# Mutating a minibinder against an AraC family ligand binding domain-containing protein from Alcaligenes faecalis

Target sequence: MPWLDASDPFPDLTDHHVLGIAARLAQHDSGLHQHPWGQILYTHSGCITVTLDQQLCLLPPGRLIWIPALLPHQAQMSEQVDYRSVYLDPTHYP

Starting binder sequence: MLNSRNRQELTAEQQEALISPAGKKGAFEIDLDEPVDEVTATRIGKNEFEIRFVRIENGEEIEVLRITITRDPETGTYTPTVTRFRRRRR

Predicted structure:
Amino acid sequence: MPWLDASDPFPDLTDHHVLGIAARLAQHDSGLHQHPWGQILYTHSGCITVTLDQQLCLLPPGRLIWIPALLPHQAQMSEQVDYRSVYLDPTHYP
Amino acid sequence: MLNSRNRQELTAEQQEALISPAGKKGAFEIDLDEPVDEVTATRIGKNEFEIRFVRIENGEEIEVLRITITRDPETGTYTPTVTRFRRRRR
């Protein structure tokens, strides 16, 4: 499984990829969005606030969240966060 | 955080128009009981993923958590299964 920095050009996941994104972020807001991939979201340091279905989920170090494909969500980081995500594309399998 | 052309930004109005059956495609939180050094995901089948959470101690990999994601091809429903591994001193 490759790990990319969030600033790298990002390939489409249509080729049945699993992909990790690692980044050091501060004062970041992903905006409300969705995507066709399942996602594991966590942090090595700092706290992420995730909003989904009008609920707030706090992710300090030691807590992760599973976000299924096509579920709308927003992630916000007001302090320096050692961000981690793992994306899973359930489509296309040779 | 994923910046891909498959990412779709939604307004609040669009979110209200989407239908997601409760309890079939829901998100949920998982607590890690131990520090984690490496995370590896593998697609192990057409409808199956395995995510391993590993701590490295003295050059040895110690699996502390495993999540298996199984997708029902008929409904598109994901079912996560969490397996926790207890560390034992030897």

All structures and effects on binding described here were predicted by computation, not measured.

## Leu32→Gln/Arg43→Gln

Binder Leu32 packed against target Gly62 and Leu64, while binder Arg43 hydrogen-bonded to the target backbone from Asp89 to His92. Predicted binding worsened sharply, so the starting design remained the template, the best design so far. Gln32 kept only a backbone hydrogen bond to target Gly62, and Gln43 merely grazed target His17. Either loss could have been responsible.

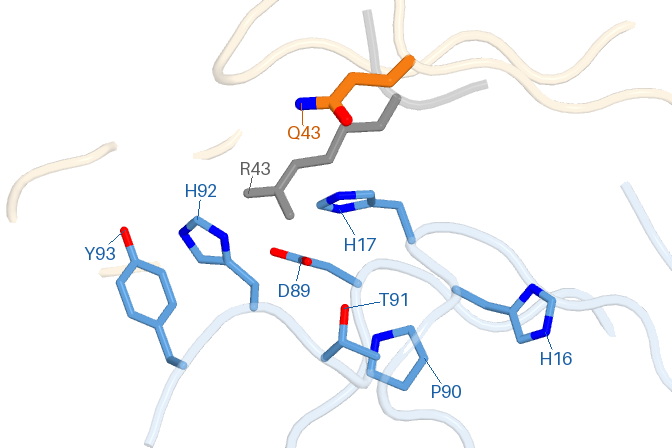
Arg43→Gln near target His17 and Asp89 to Tyr93, with the old side chain gray, the new one orange and target residues blue. Only one of the repeated predictions is pictured each time, with dashes for its possible hydrogen bonds; the description keeps to bonds found in a majority of the models.

## Thr40→Val/Thr42→Ile

These binder strand threonines lightly touched target Met1 and Val18, respectively. By the model's reckoning, the variant was a much weaker binder and was dropped. Neither hydrophobic replacement added packing, and the binder shifted. The local contacts did not explain so large a loss.

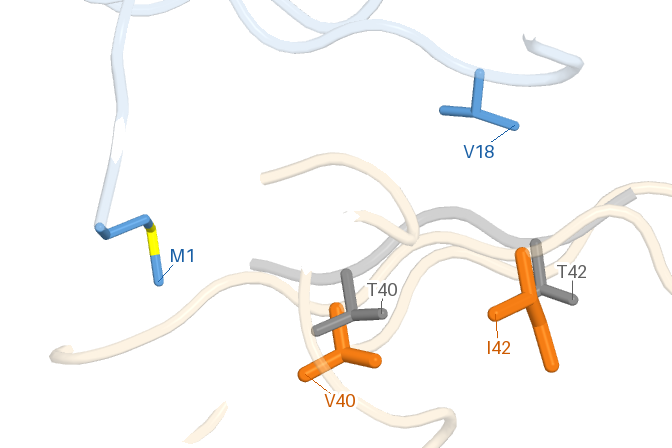
Thr40→Val/Thr42→Ile with target Met1 and Val18.

## Arg7→Gln/Ile67→Trp

Binder Arg7 contacted target Ser30 and His33, and binder Ile67 lay against target Leu64. Predicted binding was essentially unchanged, and the template stayed. Gln7 met target His35, while Trp67 reached target Ile40 and Trp66, so new contacts may simply have offset the old.

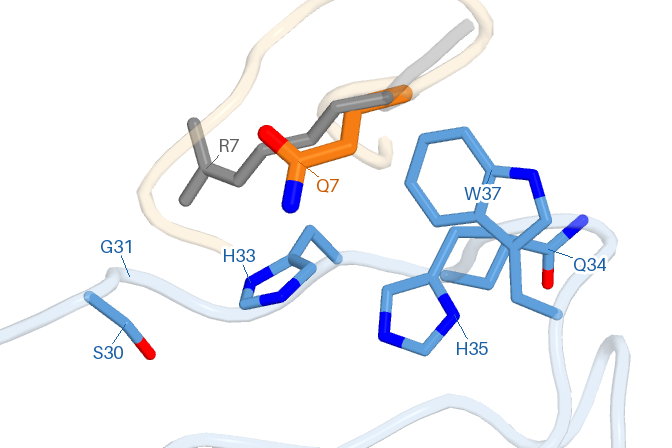
Arg7→Gln with target Ser30, His33 and His35.

## Ala41→Leu

Binder Ala41 rested on target Val18 from a strand. The variant showed poorer predicted binding and was discarded. Leucine additionally reached target Met1 and Val86, but the binder shifted and lost contacts near its N-terminus. This spot probably suited a small side chain better.

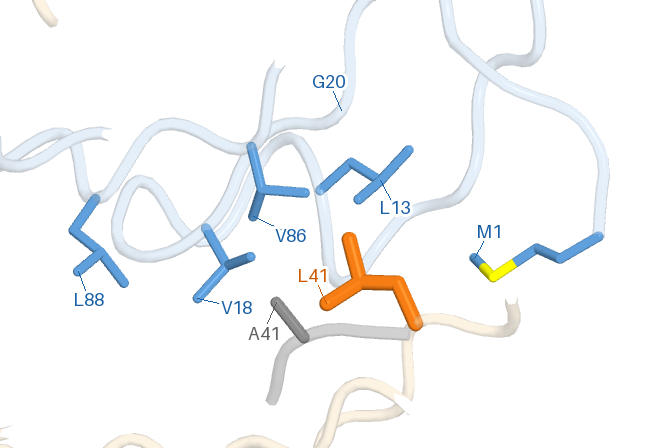
Ala41→Leu with target Met1, Val18 and Val86.

## Asn6→Asp/Ala12→Arg

Binder Asn6 packed against target Pro36 and Trp37, and binder Ala12, in the helix, brushed target Leu32. Computed binding held steady, leaving the template in place. Asp6 kept the same partners and Arg12 found none, suggesting that neither new charge mattered much.

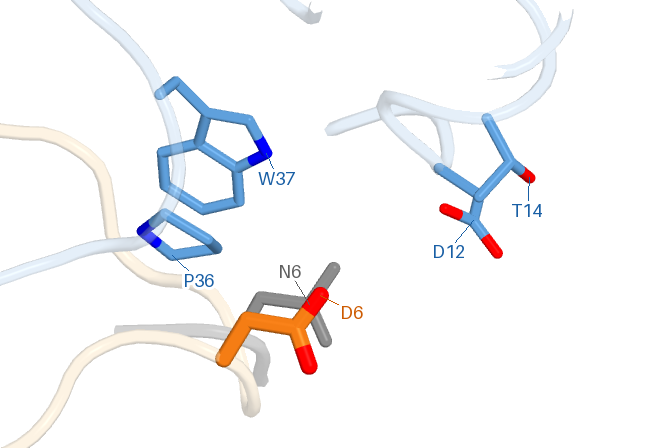
Asn6→Asp with target Pro36 and Trp37.

## Gly26→Phe/Lys46→Asn

In the binder's loops, Gly26 skimmed target Trp66 and Pro68, and Lys46 leaned on target Tyr93. Against the template, the variant was predicted to bind far more weakly and was rejected. Phe26 added no packing, and Asn46 still contacted target Tyr93. Losing glycine's flexibility or lysine's charge may have hurt, but the contacts did not settle the cause.

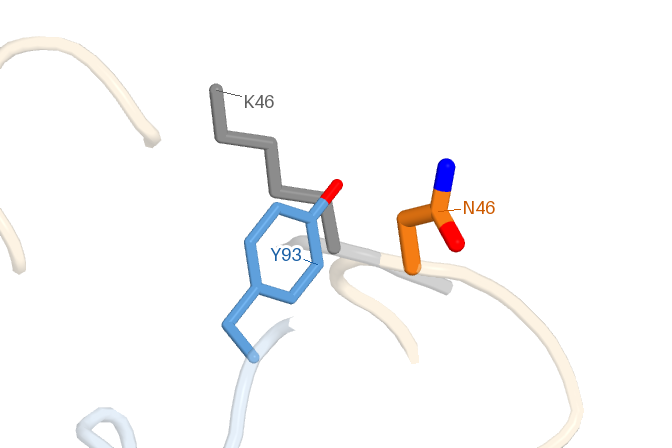
Lys46→Asn with target Tyr93.

## Leu2→Phe/Glu9→Arg

Binder Leu2 hardly reached target Tyr87, and binder Glu9 grazed target Leu32 and His33. Predicted binding held, and the template was retained. Phe2 had no lasting partner. Arg9 hydrogen-bonded to the backbone of target Ser30 while binder Arg7 lost that bond, apparently an even exchange.

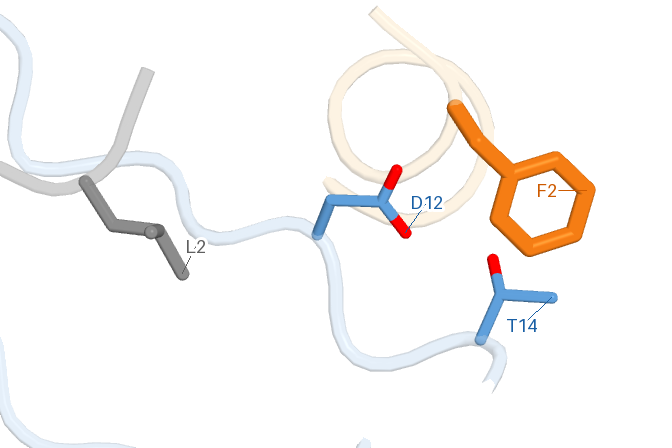
Leu2→Phe with target Asp12 and Thr14, the old binder superimposed on the new pose.

## Asn3→Met/Leu32→Tyr

Binder Asn3 brushed target Phe10, while binder Leu32 sat against target Gly62 and Leu64. The model rated this variant a stronger binder, and it became the template. Tyr32 preserved leucine's contacts and added packing on target Arg63, whereas Met3 made no stable contact. The broad aromatic ring was the likelier contributor, although the mutations were not tested separately and the binder also shifted.

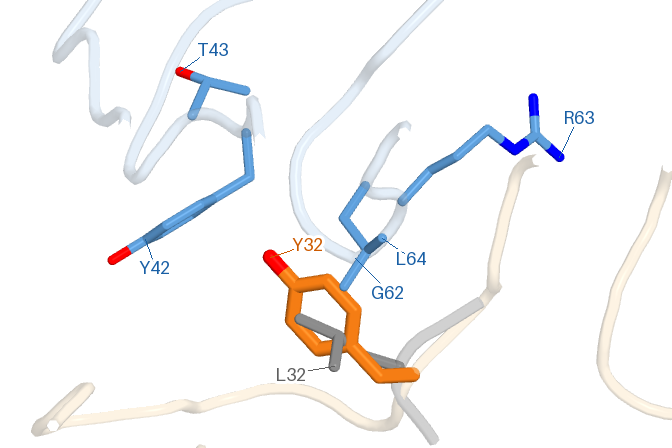
Leu32→Tyr with target Gly62, Arg63 and Leu64.

## Val39→Trp/Ile51→Val

Binder Val39 packed on target Tyr42 and made a backbone hydrogen bond with target Trp3; binder Ile51 touched target Ile40. Predicted binding was severely impaired, and the variant was set aside. Trp39 spread across target Trp3, Val18, Gly20 and Val86, Val51 lost contact, and binder Phe49 left target Val18 and Leu88. The bulky indole may have displaced the sheet, with the shorter valine leaving a gap.

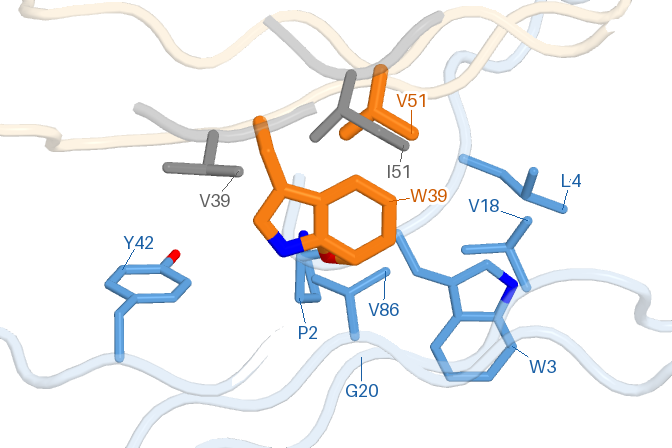
Val39→Trp/Ile51→Val with target Trp3, Val18, Tyr42 and Val86.

## Tyr32→His/Ile69→Val

Binder Tyr32 covered target Gly62 to Leu64, and binder Ile69 packed on target Trp66 and Leu88. The variant showed weaker modelled binding and was not kept. Val69 retained both partners, but His32, like glutamine earlier, missed target Leu64. Both replacements were smaller, so reduced hydrophobic burial was a plausible cause.

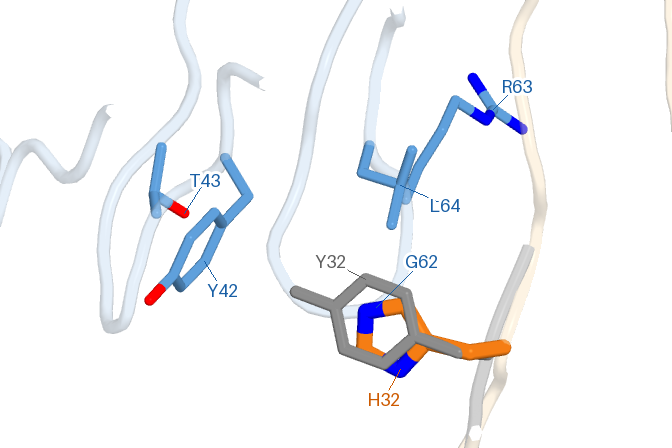
Tyr32→His with target Gly62, Arg63 and Leu64.

## Lys25→Asn/Tyr78→Met

Binder Lys25 touched target Leu71. Binder Tyr78 packed on target Trp66, Leu88 and Pro90 and hydrogen-bonded to the target's Asp89 backbone. Computed binding improved, making this the new template. Asn25 only grazed target Pro68, while Met78 kept the packing without the hydrogen bond. Flexible methionine may have fitted this hydrophobic patch better, though its effect was not isolated.

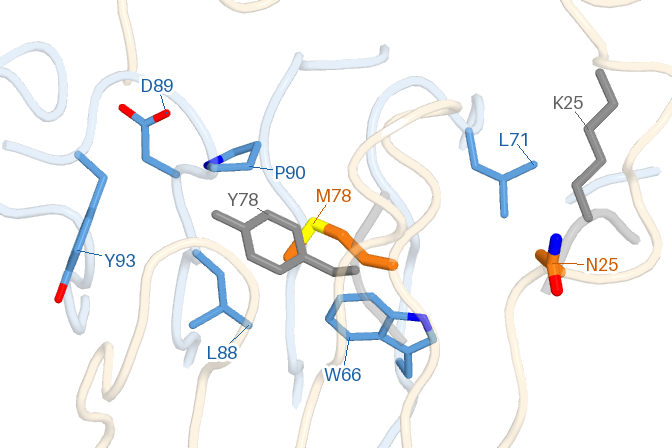
Lys25→Asn/Tyr78→Met with target Trp66, Leu71, Leu88 and Pro90.

## Ile30→Thr/Phe53→Tyr

Binder Ile30 and Phe53 both packed on target Leu64, and Phe53 also met target Tyr42. The prediction was much weaker binding than the template's, and both mutations were dropped. The contacts persisted, and Thr30 added a hydrogen bond to the target's Leu64 backbone. Bringing hydroxyl groups into a hydrophobic patch probably cost more in desolvation than that bond repaid.

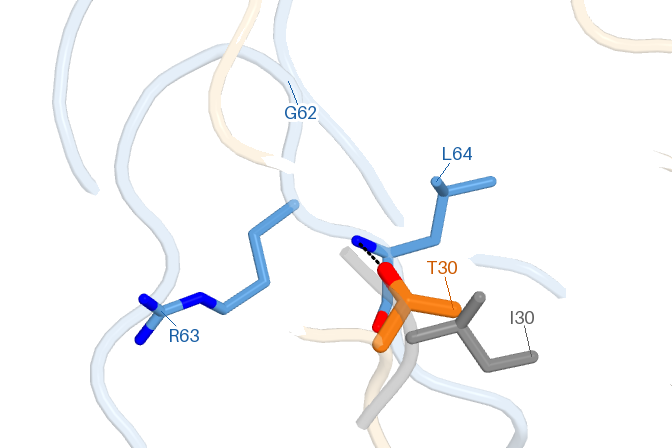
Ile30→Thr with target Gly62, Arg63 and Leu64.

## Leu10→Gly/Gln15→Tyr

Binder Leu10 and Gln15 both contacted target Leu32 and Pro72, with Leu10 also forming a backbone hydrogen bond to the former. Predicted binding was about the same, so the template stood. Neither replacement held on to the target, suggesting that this N-terminal region contributed little.

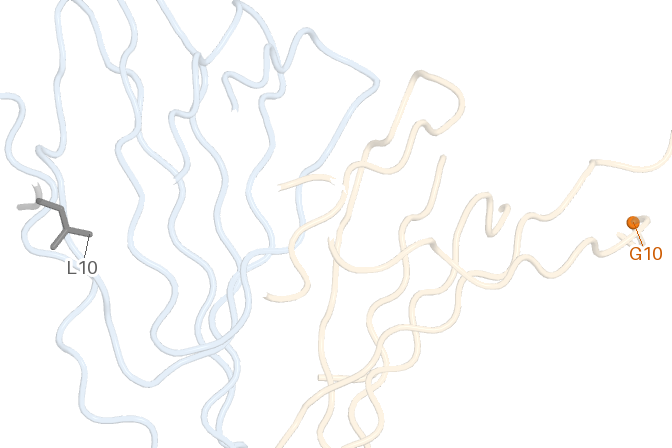
Leu10→Gly, with the old binder superimposed on the new pose and no target residue near enough to draw.

## Arg5→Val/Arg71→Tyr

These binder arginines made only glancing contact with target Asp12 and Pro90, respectively. By the model's estimate, the variant bound about as well as the template, which was kept. Val5 had no steady partner, and Tyr71 packed on target Pro90, perhaps too peripherally to matter.

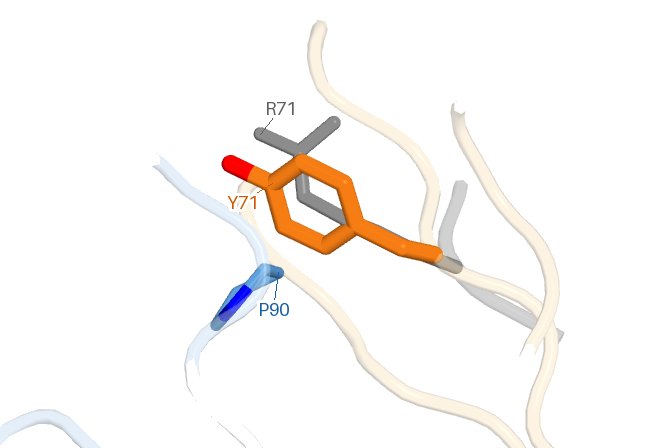
Arg71→Tyr with target Pro90.

## Phe28→Ala

Binder Phe28, in the first strand, packed against target Trp66 and shared a backbone hydrogen bond with it. Predicted binding improved, and the variant became the template. Ala28 kept only the backbone bond, while binder Glu29 gained a salt bridge to target Arg63. Removing the ring may have let the paired strands settle more favorably.

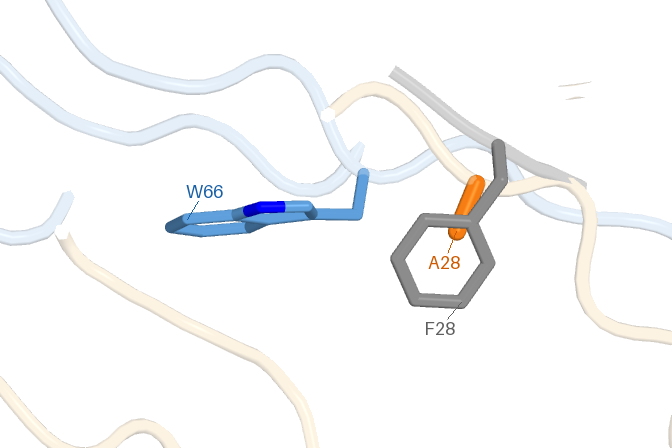
Phe28→Ala with target Trp66.

## Lys46→Glu/Ile69→Glu

Binder Lys46 lay on target Tyr93, and binder Ile69 on target Trp66 and Leu88. The variant showed far poorer predicted binding and was rejected. Glu46 nearly lost contact, while Glu69 placed a carboxylate against the same hydrophobic pair. Burying that charge was probably costly, although both variants lacking Lys46 fared badly, so its loss may also have counted.

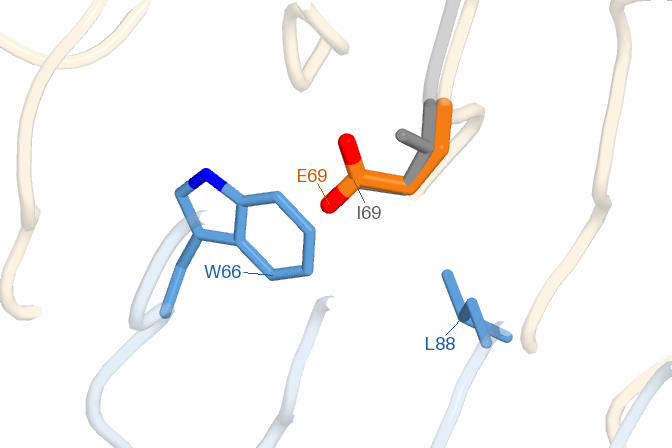
Ile69→Glu with target Trp66 and Leu88.

## The resulting design

The best design carried Asn3→Met/Lys25→Asn/Phe28→Ala/Leu32→Tyr/Tyr78→Met. It was predicted to bind far better than the starting design, with a confidently modelled interface.

Final sequence: MLMSRNRQELTAEQQEALISPAGKNGAAEIDYDEPVDEVTATRIGKNEFEIRFVRIENGEEIEVLRITITRDPETGTMTPTVTRFRRRRR

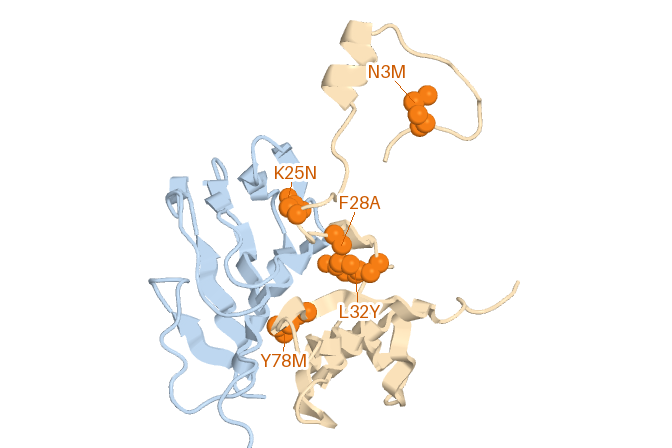
The final complex, with the target pale blue, the binder pale orange and side chains that differ from the start as orange spheres.

## What the predictions favored

The predictions favored backbone pairing of binder positions 28, 30 and 32 with target Trp66, Leu64 and Gly62. Along this stretch, the best design had a small residue at 28, a hydrophobic one at 30 and tyrosine at 32, with binder Glu29 and Asp31 forming salt bridges to target Arg63.

Nonpolar binder side chains covered the adjoining surface: Phe53 and Ile67 on target Leu64, Ile51 on target Ile40, Ile69 and Met78 on target Trp66 and Leu88, and Phe49 on target Val18, Leu88 and Pro90. Binder Arg43 supplied hydrogen bonds to the target backbone at Asp89 and Pro90, and binder Lys46 lay on target Tyr93. Contacts from the binder's N-terminal region appeared largely dispensable.

The predictions argued against extra bulk at binder position 41. More tentatively, since these mutations came in pairs, they disfavored bulk at 39, polar groups at 30, 53 or 69, glutamine or histidine at 32, and replacing Arg43 or Lys46.